# A nanobody interface with a MurR/RpiR family regulator

The target is a MurR/RpiR family transcriptional regulator from Azospirillum, possibly a single domain of it.

Target sequence: MRNNLSAESVDRAADLLAGARRIEFYGSGNSGTVAQDIQRRFFRLGIPTVAYSDAHVYFVSALSLAPGDAVVAVSSSGGTRDMLEAVQNALSSGAAVVAITRSGSPLAQLATVSLLADVAEDFDIHSPMTSRISHLVLGDILSIAVALRKGDALRERLERHKQALSRHPREQ

Starting nanobody, numbered sequentially along the chain: EVQLVESGGGLVQAGGSLRLSCVASGITDDDYMMAWYRQPPGNERDWVATIKNELTLYADSVKGRFTVSRDNAKNTLYLQMNSLEPEDTATYYCWDLYRRIWGQGTLVTVSS

The two are predicted to dock like this:
Amino acid sequence: MRNNLSAESVDRAADLLAGARRIEFYGSGNSGTVAQDIQRRFFRLGIPTVAYSDAHVYFVSALSLAPGDAVVAVSSSGGTRDMLEAVQNALSSGAAVVAITRSGSPLAQLATVSLLADVAEDFDIHSPMTSRISHLVLGDILSIAVALRKGDALRERLERHKQALSRHPREQ
Amino acid sequence: EVQLVESGGGLVQAGGSLRLSCVASGITDDDYMMAWYRQPPGNERDWVATIKNELTLYADSVKGRFTVSRDNAKNTLYLQMNSLEPEDTATYYCWDLYRRIWGQGTLVTVSS
């Protein structure tokens, strides 16, 4: 199995998502089901999230985004017109776009950061299950990377608070 | 720390041209996605243009008149504005989509 995923891309995507004001997950058909499953992984992370699997809906939703928002776009081919238009809308609204898609696709080129899941060339790699599994794994890696960033930030705030309380000078 | 500093704003007559610059300090990345926004007096910030490598996107209101480009060696984003109109009067900001940072803005005034 060939893997074009880089640690640098995961780090950049996680930084974008951990700091996002809101994350919207887009995908159609089988990728829509994947987008919904990945979005559920984000429930406990303290970031507002929603998944849309209807292209007419996520096309319009993307127009309402703002700088500081993020989109996770899931597309096996990375070439569907509806997805590319929705991503352009998100970018024009100032939102960053993390794509989960194949390398070299129009979506991979358009997105802010791409997590690339190429399917190895053999008979089993043309099945929809292989692509779905790869995207779900990338989604899990991404959610864990975001969770670690959120946990570190919370830990650091708690440590500063404890230090400030122990060093509080007495007022006279 | 990473900062974005815009420059090149000023007063220009309608039909004129200006080139804005946005210098990114503290950044050494080869990859980038950056945008220009503008805030007309008393209004919200409007998207103007986005660039990632060779890819450029423009708002309909500026298409054909404005060109976004970047000098990777200088970490500098440019906005070439031609055929300026009074409606282009605004404070122009650069936005780094990766780092989610704004520049301080540069004022462009287009007189009729």

All structures and binding effects described here are inferred by computation, not observed in experiments.

## Contacts with the target backbone

The first variant carries p.Arg100Thr in CDR3. In the parent, meaning the best design so far, Arg100 lies against target Gly19 and hydrogen-bonds to its backbone. The calculation suggests much poorer binding, and the mutation is dropped. No reliable binding arrangement emerges, probably because threonine is too short to reach the backbone that arginine engages.

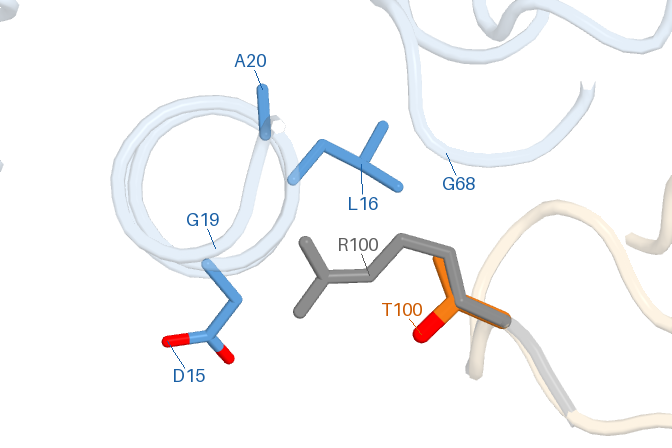
The p.Arg100Thr variant is laid onto the parent's pose near Leu16 and Gly19, with the old side chain gray, the new one orange and target residues blue. The close-ups each come from a single predicted structure, whose polar contacts are dashed; the text follows the consensus of the predictions, so the two can differ.

In CDR2, p.Lys52Tyr replaces a lysine that hydrogen-bonds to the backbone of target Gln109 and Ala111. Predicted affinity falls sharply, so the parent stays. The variant cannot be placed on the target with confidence. A broad, rigid ring may find no room where a slender, flexible chain fits.

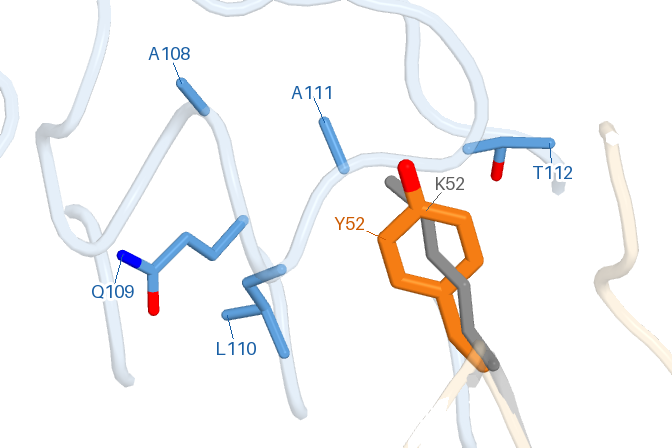
The p.Lys52Tyr variant is laid onto the parent's pose beside target Gln109, Leu110 and Ala111.

## The aromatic residues of CDR3

Nanobody Tyr98, altered by p.Tyr98Val, rests on target Thr112 and Val113 and hydrogen-bonds to the Thr112 backbone. The predicted direction of binding is steeply downward, and tyrosine is kept. The model settles on no definite complex. Valine is hydrophobic but lacks the ring's reach and flat surface, which suggests that nonpolar character alone is insufficient.

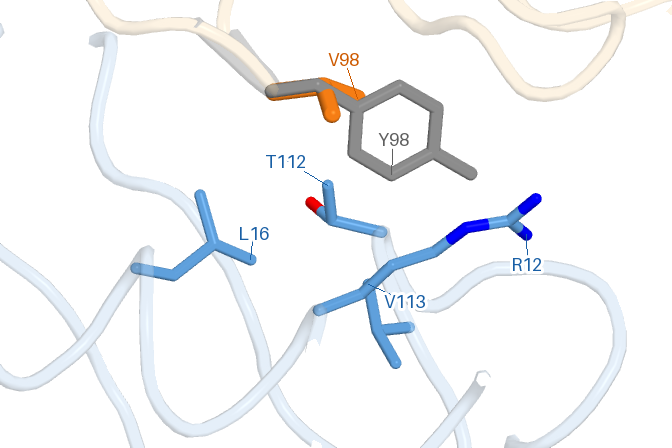
The p.Tyr98Val mutation is shown with target Arg12, Leu16, Thr112 and Val113.

The mutation p.Trp95Ser changes a tryptophan that covers target Pro67 and hydrogen-bonds to the Gly94 backbone. It is predicted to leave the nanobody a far poorer binder and is discarded. The variant's position on the target is uncertain. Aromatic faces pair well with proline rings, and little serine probably cannot both cover Pro67 and reach Gly94.

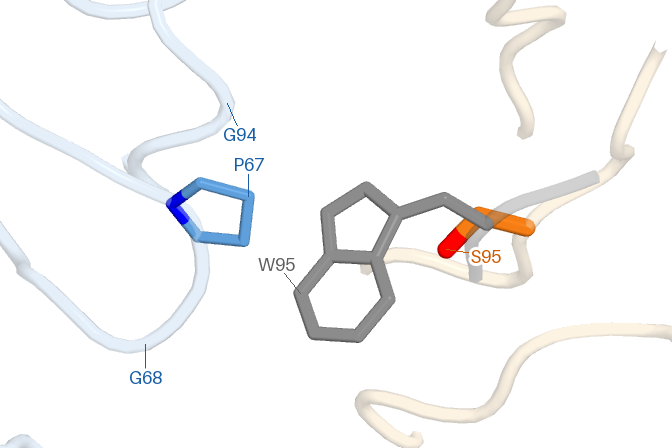
The p.Trp95Ser mutation is shown with target Pro67, Gly68 and Gly94.

With p.Tyr98Lys, a long, charged side chain replaces the ring lying on target Thr112 and Val113. By the model's reckoning, this variant binds much more weakly than the parent, which stands. No dependable pose is found. Lysine has length but no flat face, and its charge may be unwelcome near target Arg12 and the nonpolar Leu16.

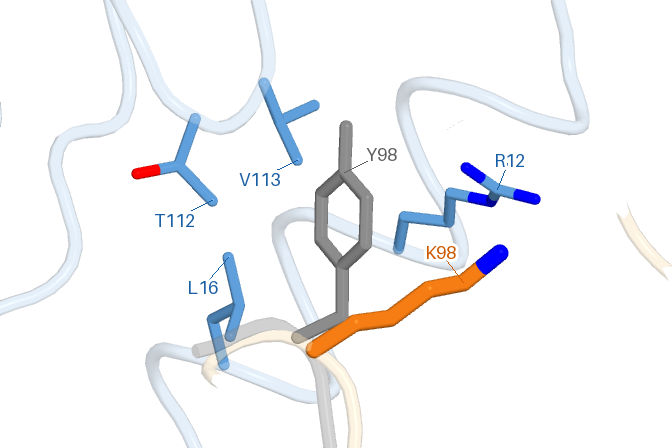
The p.Tyr98Lys variant is laid onto the parent's pose among target Arg12, Leu16, Thr112 and Val113.

## Around target Leu91

In CDR1, p.Met33Thr acts on a methionine that nestles against target Leu91 and Thr112. Relative to the parent, it greatly weakens the predicted association and is set aside. The new contacts cannot be assigned. Methionine's pliable, nonpolar chain probably fills a space that the shorter, more polar threonine leaves open.

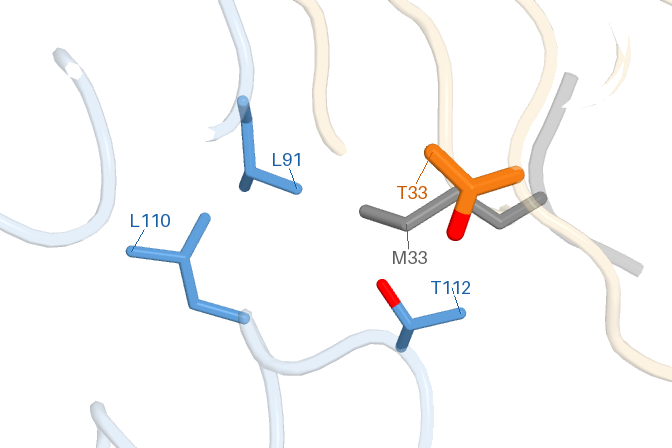
The p.Met33Thr mutation is shown with target Leu91, Leu110 and Thr112.

The next variant, p.Leu57Arg, changes a CDR2 leucine that only grazes target Gln88, Leu91 and Leu110. Modelling points to far poorer binding, so leucine remains. No convincing complex forms in the calculation. Although the original contact is light, the patch is largely nonpolar and probably accommodates a long, charged side chain badly.

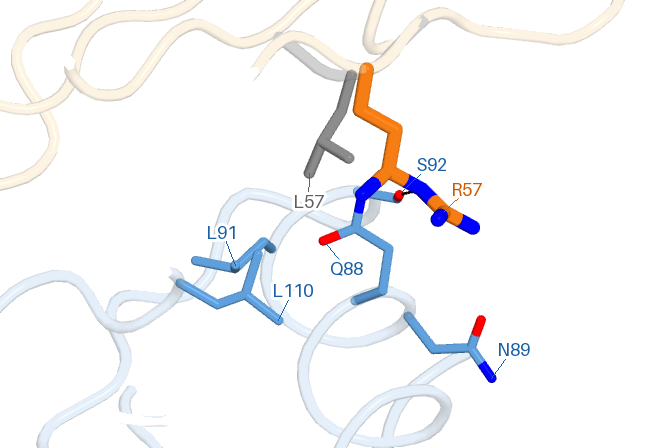
The p.Leu57Arg mutation is shown with target Gln88, Leu91, Ser92 and Leu110.

Also in CDR2, p.Thr50Val exchanges a hydroxyl for a methyl group on a residue that brushes target Leu91. Expected affinity is sharply down, and the variant is not retained. Its placement is unresolved, and so faint an original contact does not explain the loss. The hydroxyl might help organize the nanobody itself, but that is conjecture.

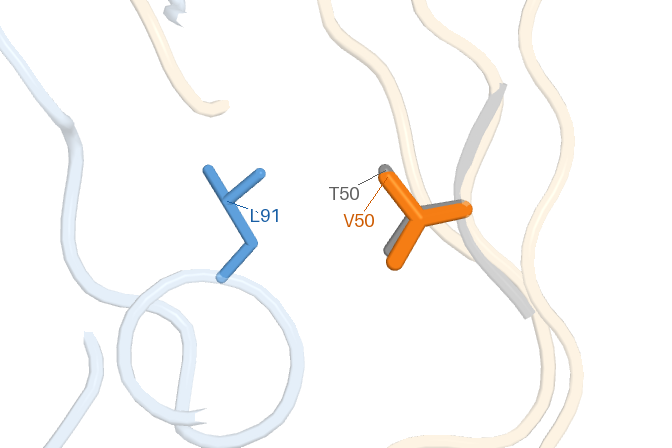
The p.Thr50Val variant is laid onto the parent's pose next to target Leu91.

## The segment from target Gln109 to Val113

The mutation p.Tyr98Arg puts a guanidinium group in place of the ring that meets target Thr112 and Val113. Computed binding moves strongly downward, leaving the parent in place. Again there is no trustworthy pose. Arginine offers a flat tip and hydrogen-bond donors, yet fares as valine and lysine do, so the position seems to need a large, uncharged ring.

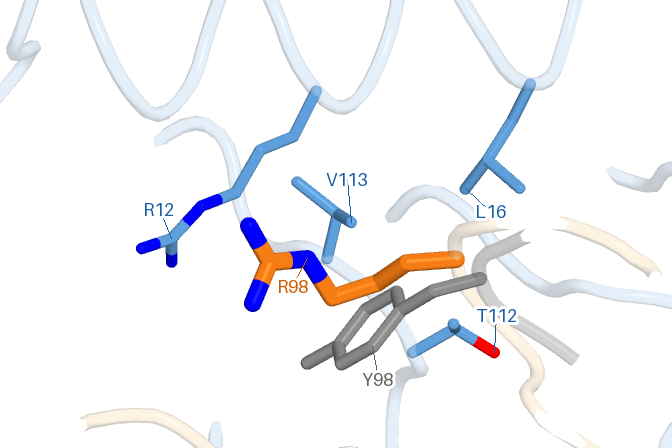
The p.Tyr98Arg mutation is shown with target Arg12, Leu16, Thr112 and Val113.

With p.Lys52Gly, the side chain that bonds to the backbone of target Gln109 and Ala111 is removed altogether. The result is predicted to be a better binder and becomes the parent. Gly52 makes no lasting target contact, while nanobody Arg100 gains packing against target Gly68. The lysine's hydrogen bonds thus appear dispensable. Read alongside the tyrosine variant, this suggests a cramped site where less bulk, or a more flexible backbone, lets the nanobody settle better.

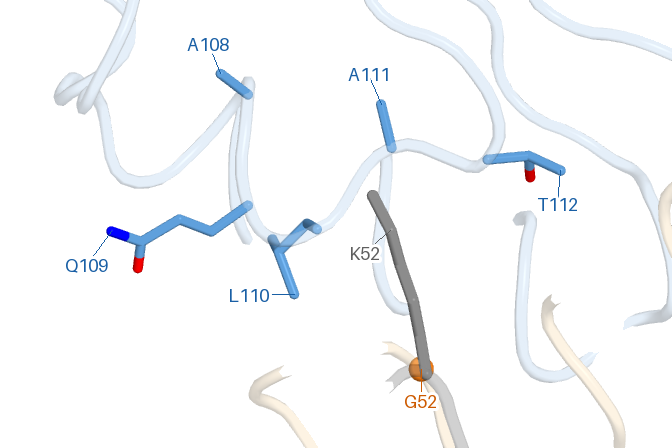
The p.Lys52Gly mutation is shown with target Gln109, Leu110, Ala111 and Thr112.

## The helix bearing target Leu16 and Gly19

In the current parent, nanobody Arg100 hydrogen-bonds to the backbone of target Leu16 and lies across Gly19 and Gly68. The variant p.Arg100Leu substitutes a purely nonpolar side chain. The model rates it a far weaker binder, and it is dropped. Its docking is too uncertain to read. Leucine could supply some packing, but it probably falls short in reach and has no side-chain donor for a backbone carbonyl.

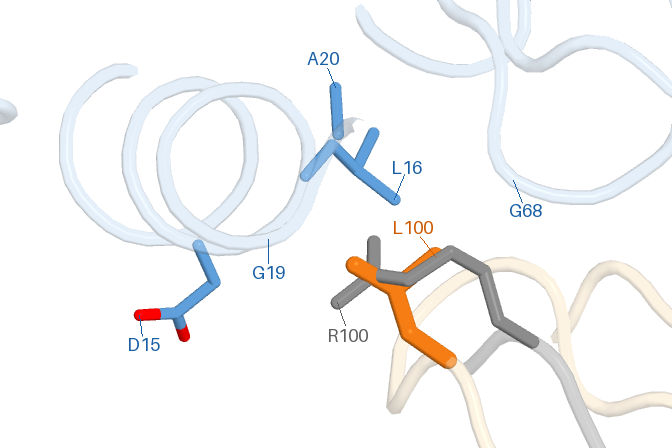
The p.Arg100Leu mutation is shown with target Leu16, Gly19 and Gly68.

At the same position, p.Arg100Ser offers a small hydroxyl in place of the arginine spanning target Leu16, Gly19 and Gly68. The predicted association weakens greatly, so arginine stays. No stable placement is identified. Taken together, threonine, leucine and serine imply that neither polarity nor hydrophobicity suffices without arginine's length and hydrogen-bonding tip.

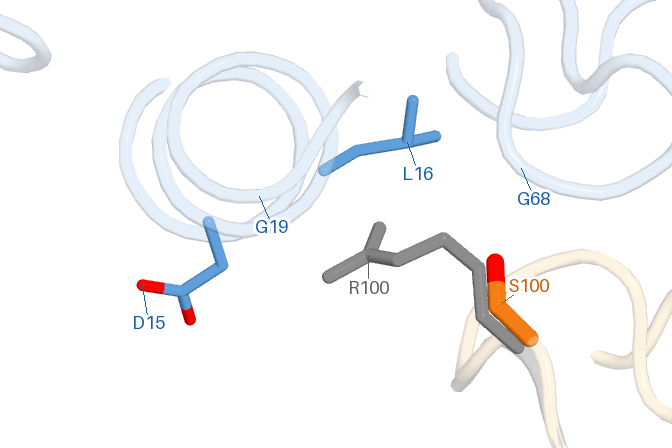
The p.Arg100Ser variant is laid onto the parent's pose near target Leu16, Gly19 and Gly68.

## Packing at target Leu110, Pro67 and Gln88

The CDR2 mutation p.Leu55Ile shifts the branch point of a side chain resting on target Leu110. The calculation suggests better binding, and this variant takes over as parent, with Gly52 retained. Ile55 rests on the same target leucine, so the contacts do not explain the gain. Branching nearer the backbone may give a snugger fit or a steadier loop.

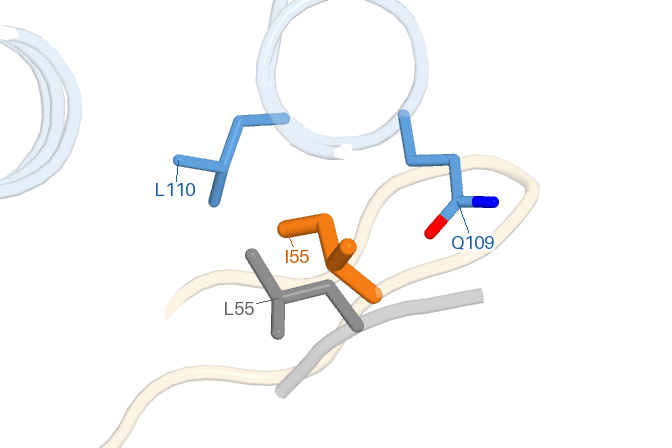
The p.Leu55Ile mutation is shown with target Gln109 and Leu110.

In p.Trp95Asp, a carboxylate replaces the indole that sits on target Pro67 and bonds to the Gly94 backbone. Predicted affinity drops steeply, and tryptophan is kept. The model gives no credible bound structure. Like serine, aspartate probably leaves the proline uncovered, and it cannot normally donate a hydrogen bond to a backbone carbonyl.

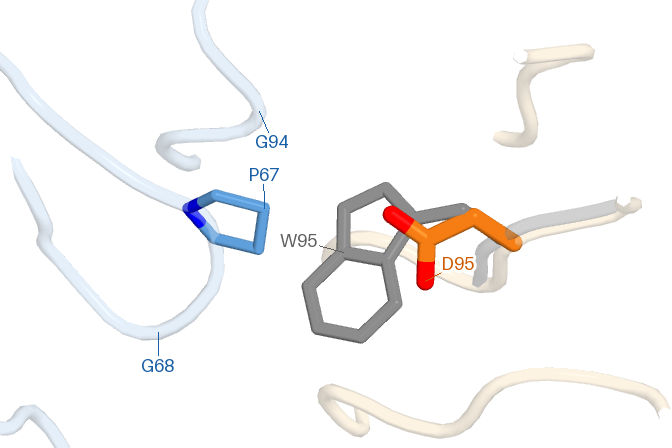
The p.Trp95Asp variant is laid onto the parent's pose beside target Pro67, Gly68 and Gly94.

Nanobody Leu57 now packs against target Gln88 and Leu91, and p.Leu57Ile replaces it with its isomer. The computed direction of binding is downward, so the mutation is left behind. Ile57 keeps the Gln88 contact but loses Leu91, and nanobody Asp31 no longer packs against target Arg12. Leucine's shape seems to reach Leu91 better, which shows how the same exchange can have opposite predicted effects at nearby positions.

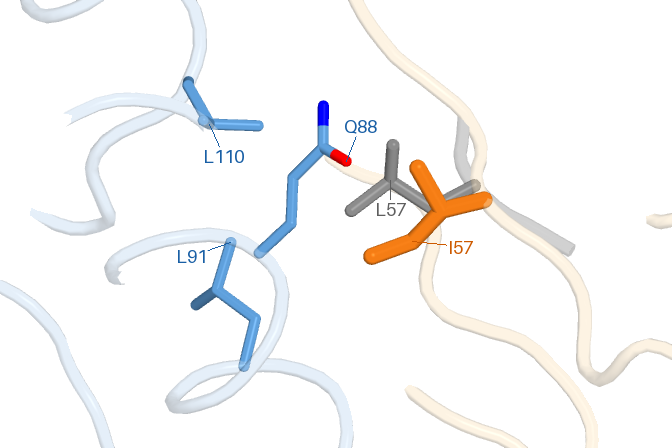
The p.Leu57Ile mutation is shown with target Gln88, Leu91 and Leu110.

## The middle of CDR3

The mutation p.Leu97Tyr enlarges a residue that touches Ala96 in a strand of the target. It is predicted to make a better binder than the parent and is carried forward with Gly52 and Ile55. Tyr97 extends over target Leu91, Gly94, Ala95 and Ala96 and hydrogen-bonds to the Leu91 backbone, while neighbouring Tyr98 gains contact with target Asp15. The small target residues probably leave a shallow surface that suits a flat ring, with an exposed carbonyl within reach of the hydroxyl.

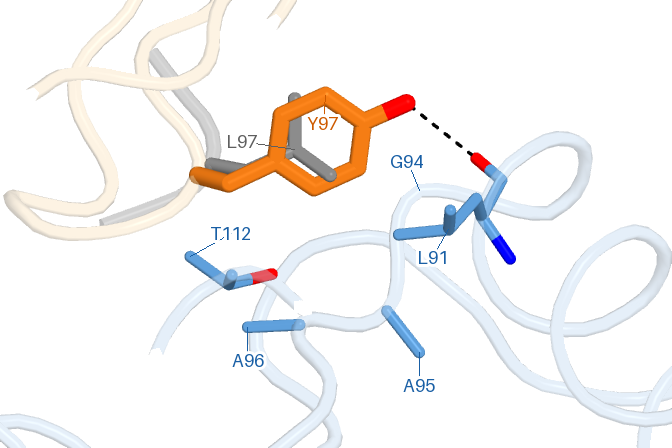
The p.Leu97Tyr mutation is shown with target Leu91, Gly94, Ala95 and Ala96.

The variant p.Arg99Asn changes a CDR3 arginine that has no persistent contact with the target. By the model's reckoning it binds about as well as the parent, which is retained. Asn99 likewise stays clear of the target, which probably accounts for the tolerance. Elsewhere, nanobody Asp29 comes close to the like-charged target Glu8, with no evident net cost.

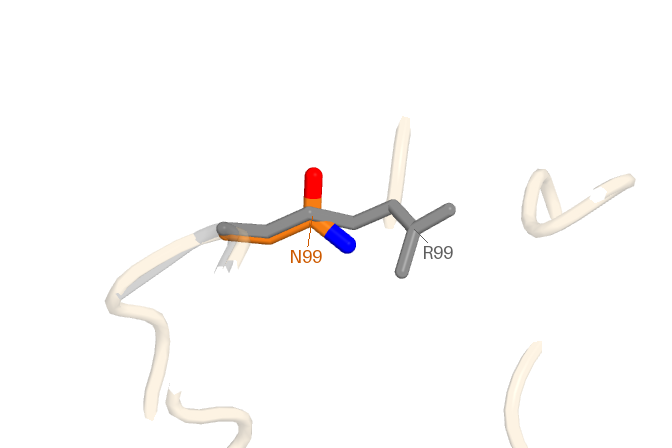
The p.Arg99Asn mutation is shown with no target residue close enough to be drawn.

## The interface as a whole

The best design combines p.Lys52Gly, p.Leu55Ile and p.Leu97Tyr. It is predicted to bind far better than the starting nanobody, and its interface is modelled with confidence.

Final sequence: EVQLVESGGGLVQAGGSLRLSCVASGITDDDYMMAWYRQPPGNERDWVATIGNEITLYADSVKGRFTVSRDNAKNTLYLQMNSLEPEDTATYYCWDYYRRIWGQGTLVTVSS

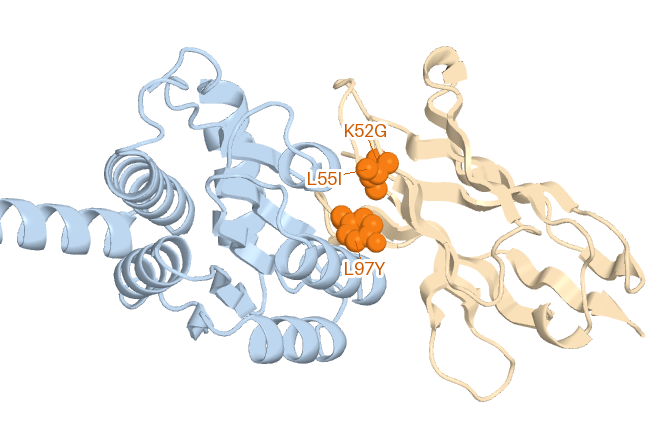
The whole final complex shows the target in pale blue and the nanobody in pale orange, with side chains that differ from the start as orange spheres.

The predictions favor a CDR3 whose large side chains combine packing with hydrogen bonds, mostly to the target's backbone. Trp95 covers target Pro67 and bonds to Gly94, Tyr97 spreads from Leu91 to Ala96, and Arg100 reaches Leu16, Gly19 and Gly68. Tyr98, which begins on target Thr112 and Val113, lies against Arg12, Asp15 and Leu16 in the final model and hydrogen-bonds to Asp15.

Around target Leu91 and Leu110, the predictions favor nonpolar side chains of particular shapes: methionine at nanobody position 33, isoleucine at 55 and leucine at 57. Position 52 does best with glycine, and position 50 with its original threonine. Nanobody Asp31 forms a salt bridge with target Arg12, Glu54 touches Gln109, and framework residues Tyr37, Trp47 and Trp102 meet Ser92, Gly94 and Pro67, although none of these nanobody positions is tested by mutation.

The changes to avoid, on these predictions, are shortening nanobody residues 33, 95 or 100, giving up the ring at 98, putting a bulky ring at 52, and placing a positive charge at 57. Even conservative exchanges at 50 and 57 are disfavored, whereas position 99, clear of the target, appears to allow some freedom.